Engineer: A valine on the target, a CoA pyrophosphatase from Acidimicrobiia, sits among several hydrophobic side chains of my 83-residue minibinder.

Here is the target: MNSLPSRGGPQRIPRPPGVRPGAAAPWADLPPAERRVDLVALRDVLGARGAAPIADTRNRLSAVLIPLYAHRDEPHVILTRRAAHLRTHSREVAFPGGGQEPGDADLWETALRETREEIGLDPAAATCIGELDPFFTVGSDSLVHSYVAELPAGRPAGLRPDPSEVEKILHVPLSKLLAPDVYRQELWPRDGTMRPINFFEIPGDTIWGATAAILRQLLVIAAGIAAR

And the starting binder: DKKIFYLFVILFLYLKKNDGGTKPFLKFLEKYKKKYGESEELEKFEKNLEKYVEEFKEYGFDNVLILSAEEYKKVQEFEKKIL

How do they fit together?

Analyst: That is the target's Val138. The binder meets it with helix 1 and the loop between helices 3 and 4, whose backbone hydrogen-bonds to the target's at Phe136 and Val138. Binder helices 1 and 3 also reach a charged patch at the target's Arg190 and Asp191. All structures and binding effects here are computed, with none tested by experiment.

Engineer: Would ordering K51R give me a better binder than I have now?

Analyst: No, an equivalent one is predicted. Lys51, in binder helix 3, only grazes the target's Pro17, and arginine finds no lasting partner. The charge is unchanged at a position that seems peripheral. The starting design remains the baseline.

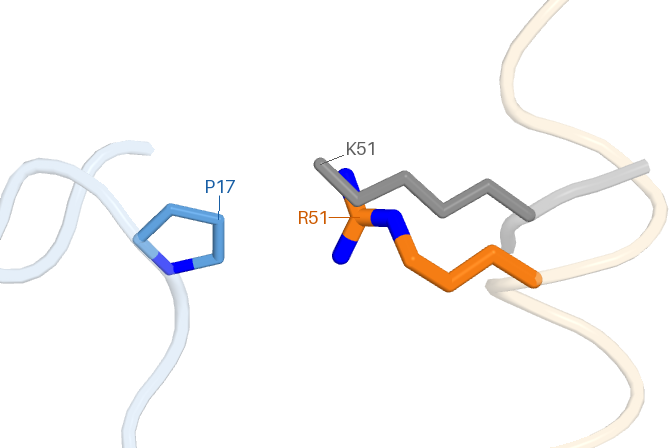
K51R beside the target's Pro17, with the old side chain gray, the new one orange and target residues blue. Here and below, any dashes link polar atoms that lie close in one sampled model; some don't hold up in repeat predictions, and the text doesn't count them.

Engineer: Would K17R compromise the binder's hold?

Analyst: Unlikely; the modeled hold tightens. Lys17, in binder helix 1, has no stable contact with the target, whereas arginine lies against the target's Asp141 and forms a salt bridge with it. Its longer reach and broad guanidinium group probably suit that carboxylate. K17R joins the baseline.

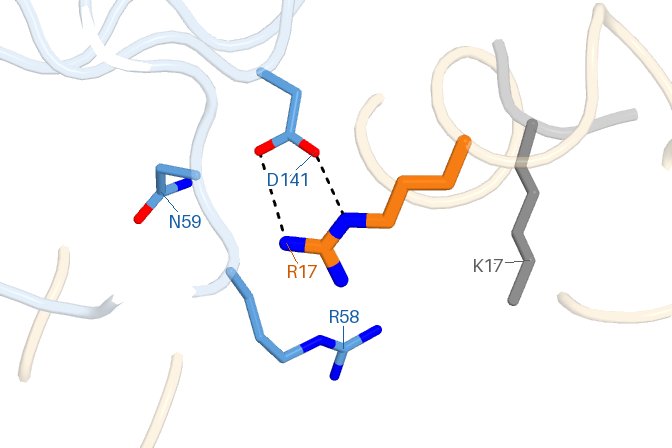
K17R with the target's Arg58, Asn59 and Asp141.

Engineer: The Q76I variant and the baseline bind about equally. True or false?

Analyst: True, as predicted. Gln76, in binder helix 4, hydrogen-bonds to the target's Asp56. Isoleucine cannot make that bond and offers no contact in its place, so the bond seems to add little, perhaps because water competes for it. Gln76 stays.

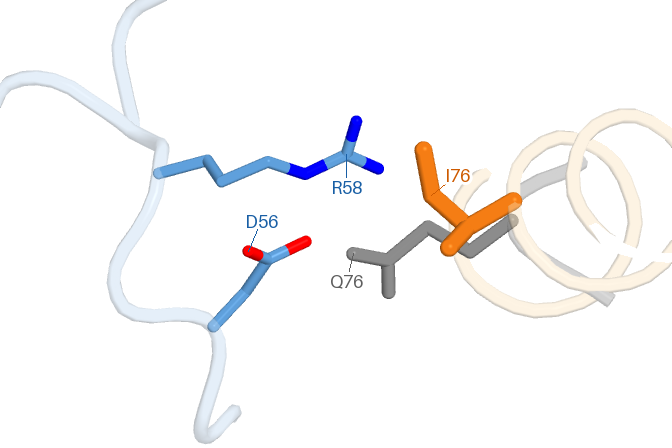
Q76I with the target's Asp56 and Arg58.

Engineer: Where does K16Y land relative to the baseline?

Analyst: Far below it in predicted binding. Lys16, in binder helix 1, rests against the target's Ser140, while tyrosine settles on nothing. A rigid ring may fit poorly where a slender, flexible cation lies near the target's Asp141, though the lost contact alone hardly explains so large a drop. Lys16 stays.

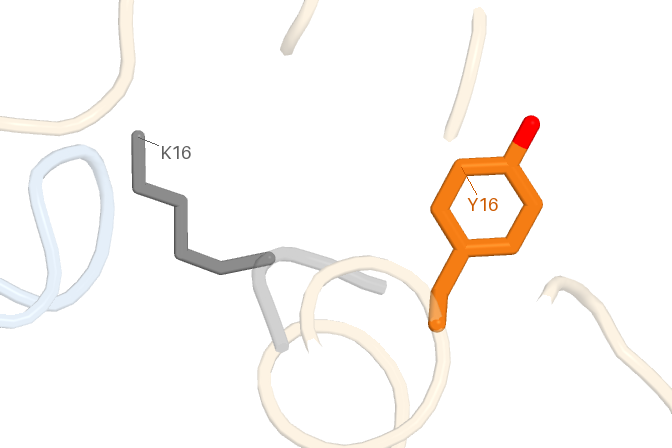
K16Y, with the old binder laid onto the new pose and no target residue near enough to draw.

Engineer: What does E55D do to affinity?

Analyst: Nothing meaningful; computed affinity holds steady. Glu55, in binder helix 3, forms a salt bridge with the target's Arg190. The shorter aspartate keeps the charge but loses the bridge, while the binder's Leu67 picks up contact with the target's Phe136. The bridge appears dispensable, and the baseline is unchanged.

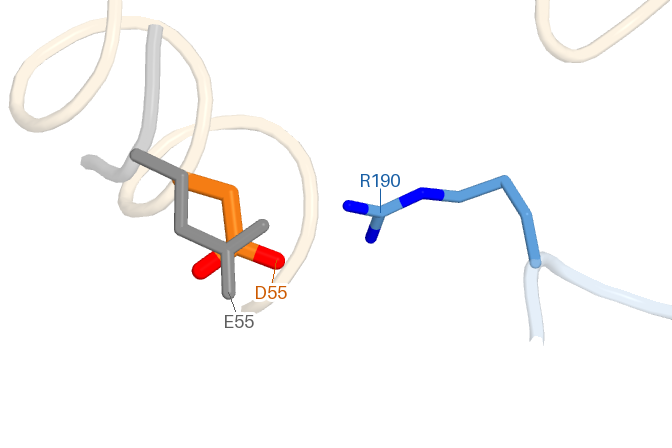
E55D with the target's Arg190.

Engineer: Would ordering L67I get me a better binder?

Analyst: No, expect an equivalent one. Leu67, in the binder loop, pairs its backbone with that of the target's Phe136 and touches Val138. Isoleucine does both and also leans on Phe136. Aliphatic side chains of this size seem interchangeable here, and Leu67 stays.

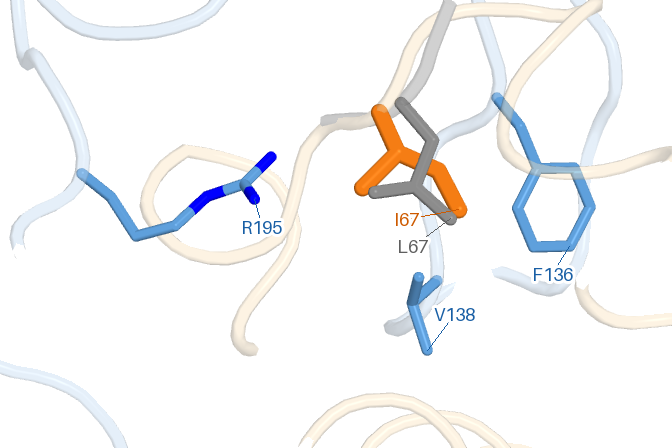
L67I with the target's Phe136, Val138 and Arg195.

Engineer: Would L67W compromise the hold?

Analyst: Yes, the predicted hold weakens. Tryptophan keeps the backbone bond and touches the target's Phe136 and Val138, but contacts shift elsewhere. Despite some gains, the binder's Val9, Leu13 and Asp62 lose their packing against the target's Val138, Asp141 and Thr137, respectively. The binder's Lys80 also nears the target's like-charged Arg58. The bulky ring may unsettle the wider fit, and the swap is dropped.

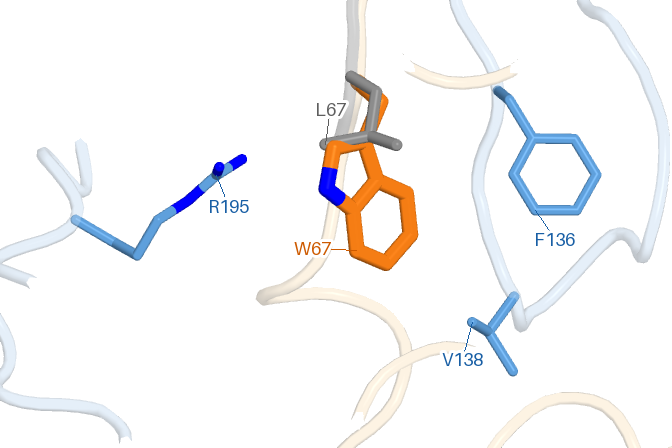
L67W with the target's Phe136, Val138 and Arg195.

Engineer: Suppose I claim that I66W binds about as well as the baseline.

Analyst: The prediction agrees. Ile66, in the binder loop, sits against the target's Phe135, Gly209 and Ala210. Tryptophan trades Gly209 for the target's Ala213 and preserves a backbone hydrogen bond to the target's Arg195. This nonpolar patch apparently accepts extra bulk without rewarding it. Ile66 stays.

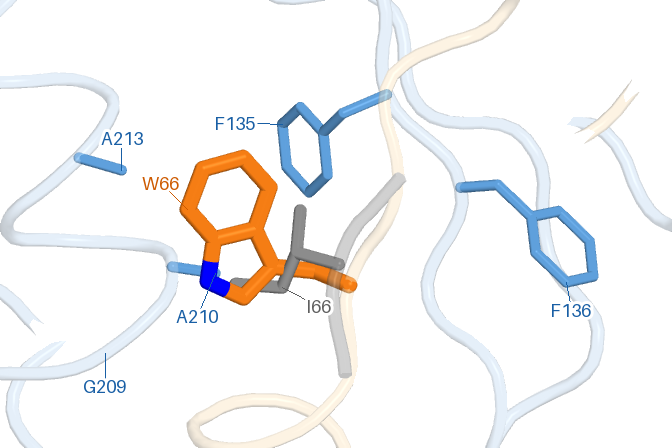
I66W with the target's Phe135, Phe136, Gly209, Ala210 and Ala213.

Engineer: Where does the E55I variant land?

Analyst: Below the baseline in modeled binding. The bridge to the target's Arg190 goes, and the binder's Leu67 gains contact with the target's Phe136. Aspartate does the same without penalty, so those contacts don't explain the difference. A negative charge near Arg190, or simply a polar side chain, may be what matters. Glu55 stays.

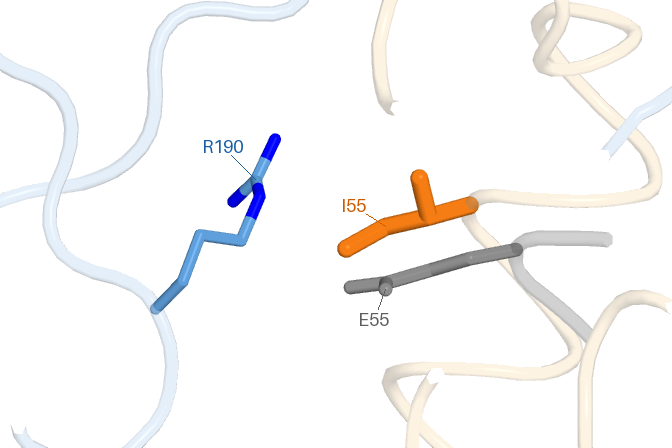
E55I with the target's Arg190.

Engineer: What does V64E do to affinity?

Analyst: It raises predicted affinity. Val64, in the binder loop, touches the target's Trp188 and Trp208. Glutamate gives up Trp208, stays against Trp188 and forms a salt bridge with the target's Arg190. Its methylene groups plausibly preserve some packing while its charged tip complements the arginine. V64E joins K17R in the baseline.

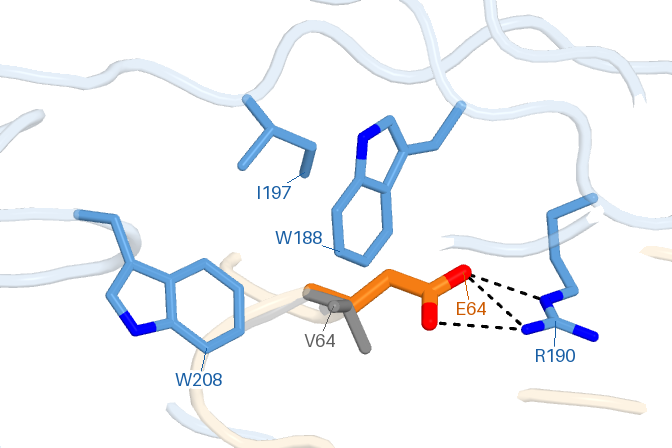
V64E with the target's Trp188, Arg190, Ile197 and Trp208.

Engineer: If I order F12I, do I get a better binder?

Analyst: Yes, a better one is predicted. In the baseline, Phe12 of binder helix 1 only brushes the target's Val138, while isoleucine nestles against it. The binder's Lys16 and Glu58 gain contact with the target's Gly139 and Arg12, respectively. Meanwhile, the binder's Phe56 leaves Gly139, and its Glu64 loses the bridge to the target's Arg190. The compact side chain may let the helix seat better, outweighing those losses. F12I is carried forward.

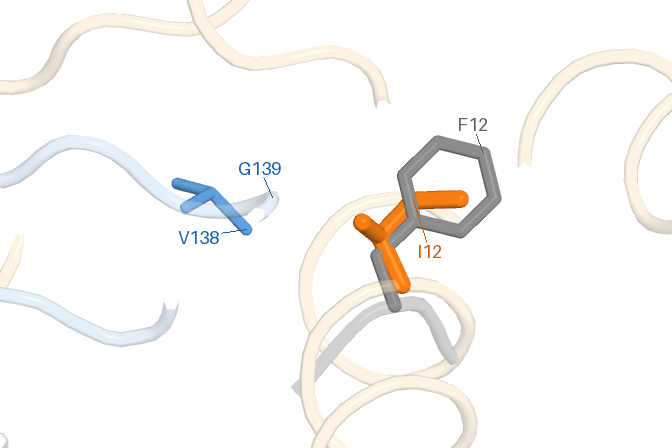
F12I with the target's Val138 and Gly139.

Engineer: Is F5N likely to loosen the hold?

Analyst: Unlikely; the modeled hold stays about the same. Phe5, in binder helix 1, lies across the target's Arg190, Thr193 and Arg195. Asparagine replaces that packing with a hydrogen bond to Arg195. Among other shifts, the binder's Phe45 and Asn48 engage the target's Asp191, while the binder's Ile66 and Glu71 lose their bonds to Arg195. Gains and losses may cancel. Phe5 stays.

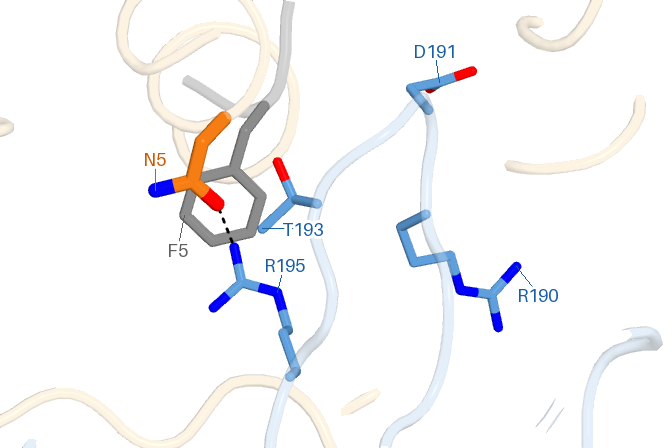
F5N with the target's Arg190, Asp191, Thr193 and Arg195.

Engineer: True or false: the Y72W variant and the baseline bind about equally.

Analyst: True, by the computed estimate. Tyr72, in binder helix 4, hydrogen-bonds to the target's Asn59 and rests against it and Phe136. Tryptophan does likewise, with some contacts exchanged elsewhere. Either aromatic ring with a polar group seems to serve, and Tyr72 stays.

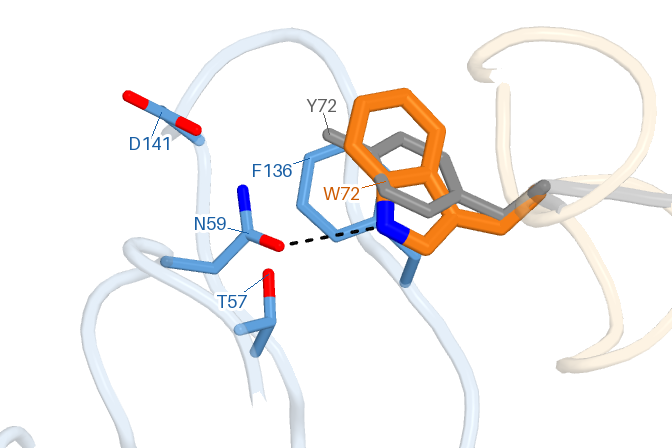
Y72W with the target's Thr57, Asn59, Phe136 and Asp141.

Engineer: Where does F8R stand against the baseline?

Analyst: Below it, in the prediction. Phe8, in binder helix 1, lies against the target's Arg190 and Asp191. Arginine touches both and bridges to Asp191, but places a positive charge beside Arg190. Although the binder's Glu64 regains its bridge, its Lys16 and Arg17 lose some packing, and its Asp62 loses a hydrogen bond to the target's His89. Repulsion and these shifts probably outweigh the new pairings. Phe8 stays.

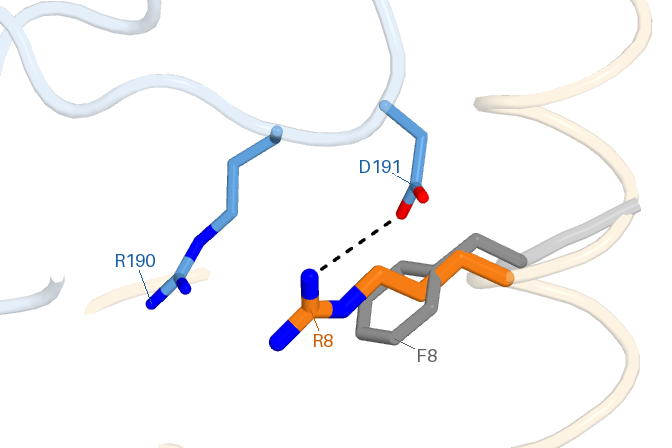
F8R with the target's Arg190 and Asp191.

Engineer: How does L67Y affect affinity?

Analyst: It lowers the expected affinity. Tyrosine keeps the backbone bond to the target's Phe136 and the contact with Val138, and also reaches the target's Arg195. The binder's Glu71 loses its salt bridge to that arginine, and its Phe8 leaves the target's Asp191, although its Glu64 gains contacts. As with tryptophan, a large ring here may disturb its surroundings. Leu67 stays.

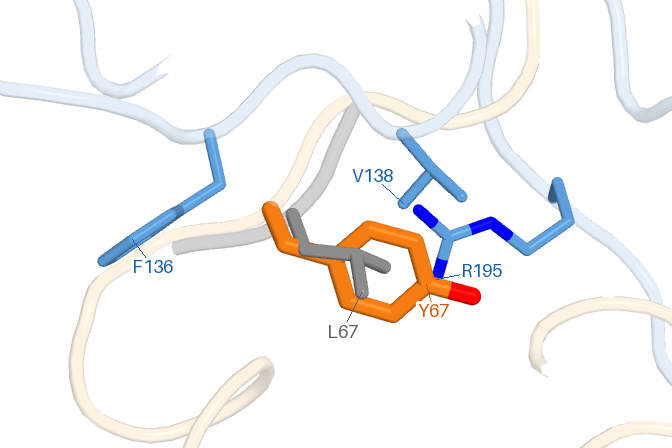
L67Y with the target's Phe136, Val138 and Arg195.

Engineer: Which design comes out best overall?

Analyst: The one carrying K17R, V64E and F12I. It ranks far above the start in predicted binding, and its interface is modeled with confidence.

Its sequence is: DKKIFYLFVILILYLKRNDGGTKPFLKFLEKYKKKYGESEELEKFEKNLEKYVEEFKEYGFDNELILSAEEYKKVQEFEKKIL

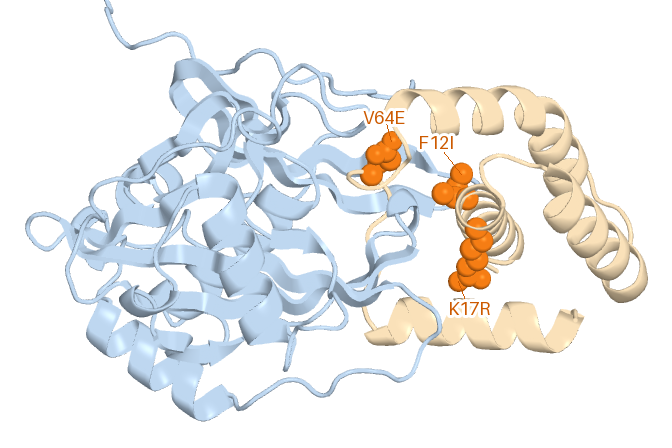
The whole final complex, with the target pale blue, the binder pale orange and side chains that differ from the start as orange spheres.

Engineer: So what does this target want from a binder?

Analyst: The predictions favor aliphatic side chains around the target's Val138, supplied by the binder's Val9, Ile12, Leu13, Leu65 and Leu67, with Leu65 and Leu67 also pairing backbone to backbone with the target. In the same loop, the binder's Asp62 hydrogen-bonds to the target's His89 and Ser140, and its Asn63 to the target's Glu92, though no swap tests either.

They also favor matched charges: arginine at binder position 17 for the target's Asp141, and acidic residues at binder positions 55 and 64 near the target's Arg190. Neither acid bridges to Arg190 in the final model, so the general charge environment may matter more than a fixed pair.

The swaps to avoid, by these estimates, are large aromatics at binder position 67, arginine in place of Phe8, isoleucine at 55 and, above all, tyrosine in place of Lys16. Binder positions 5, 51, 66, 72 and 76 tolerate the swaps considered, with no predicted gain.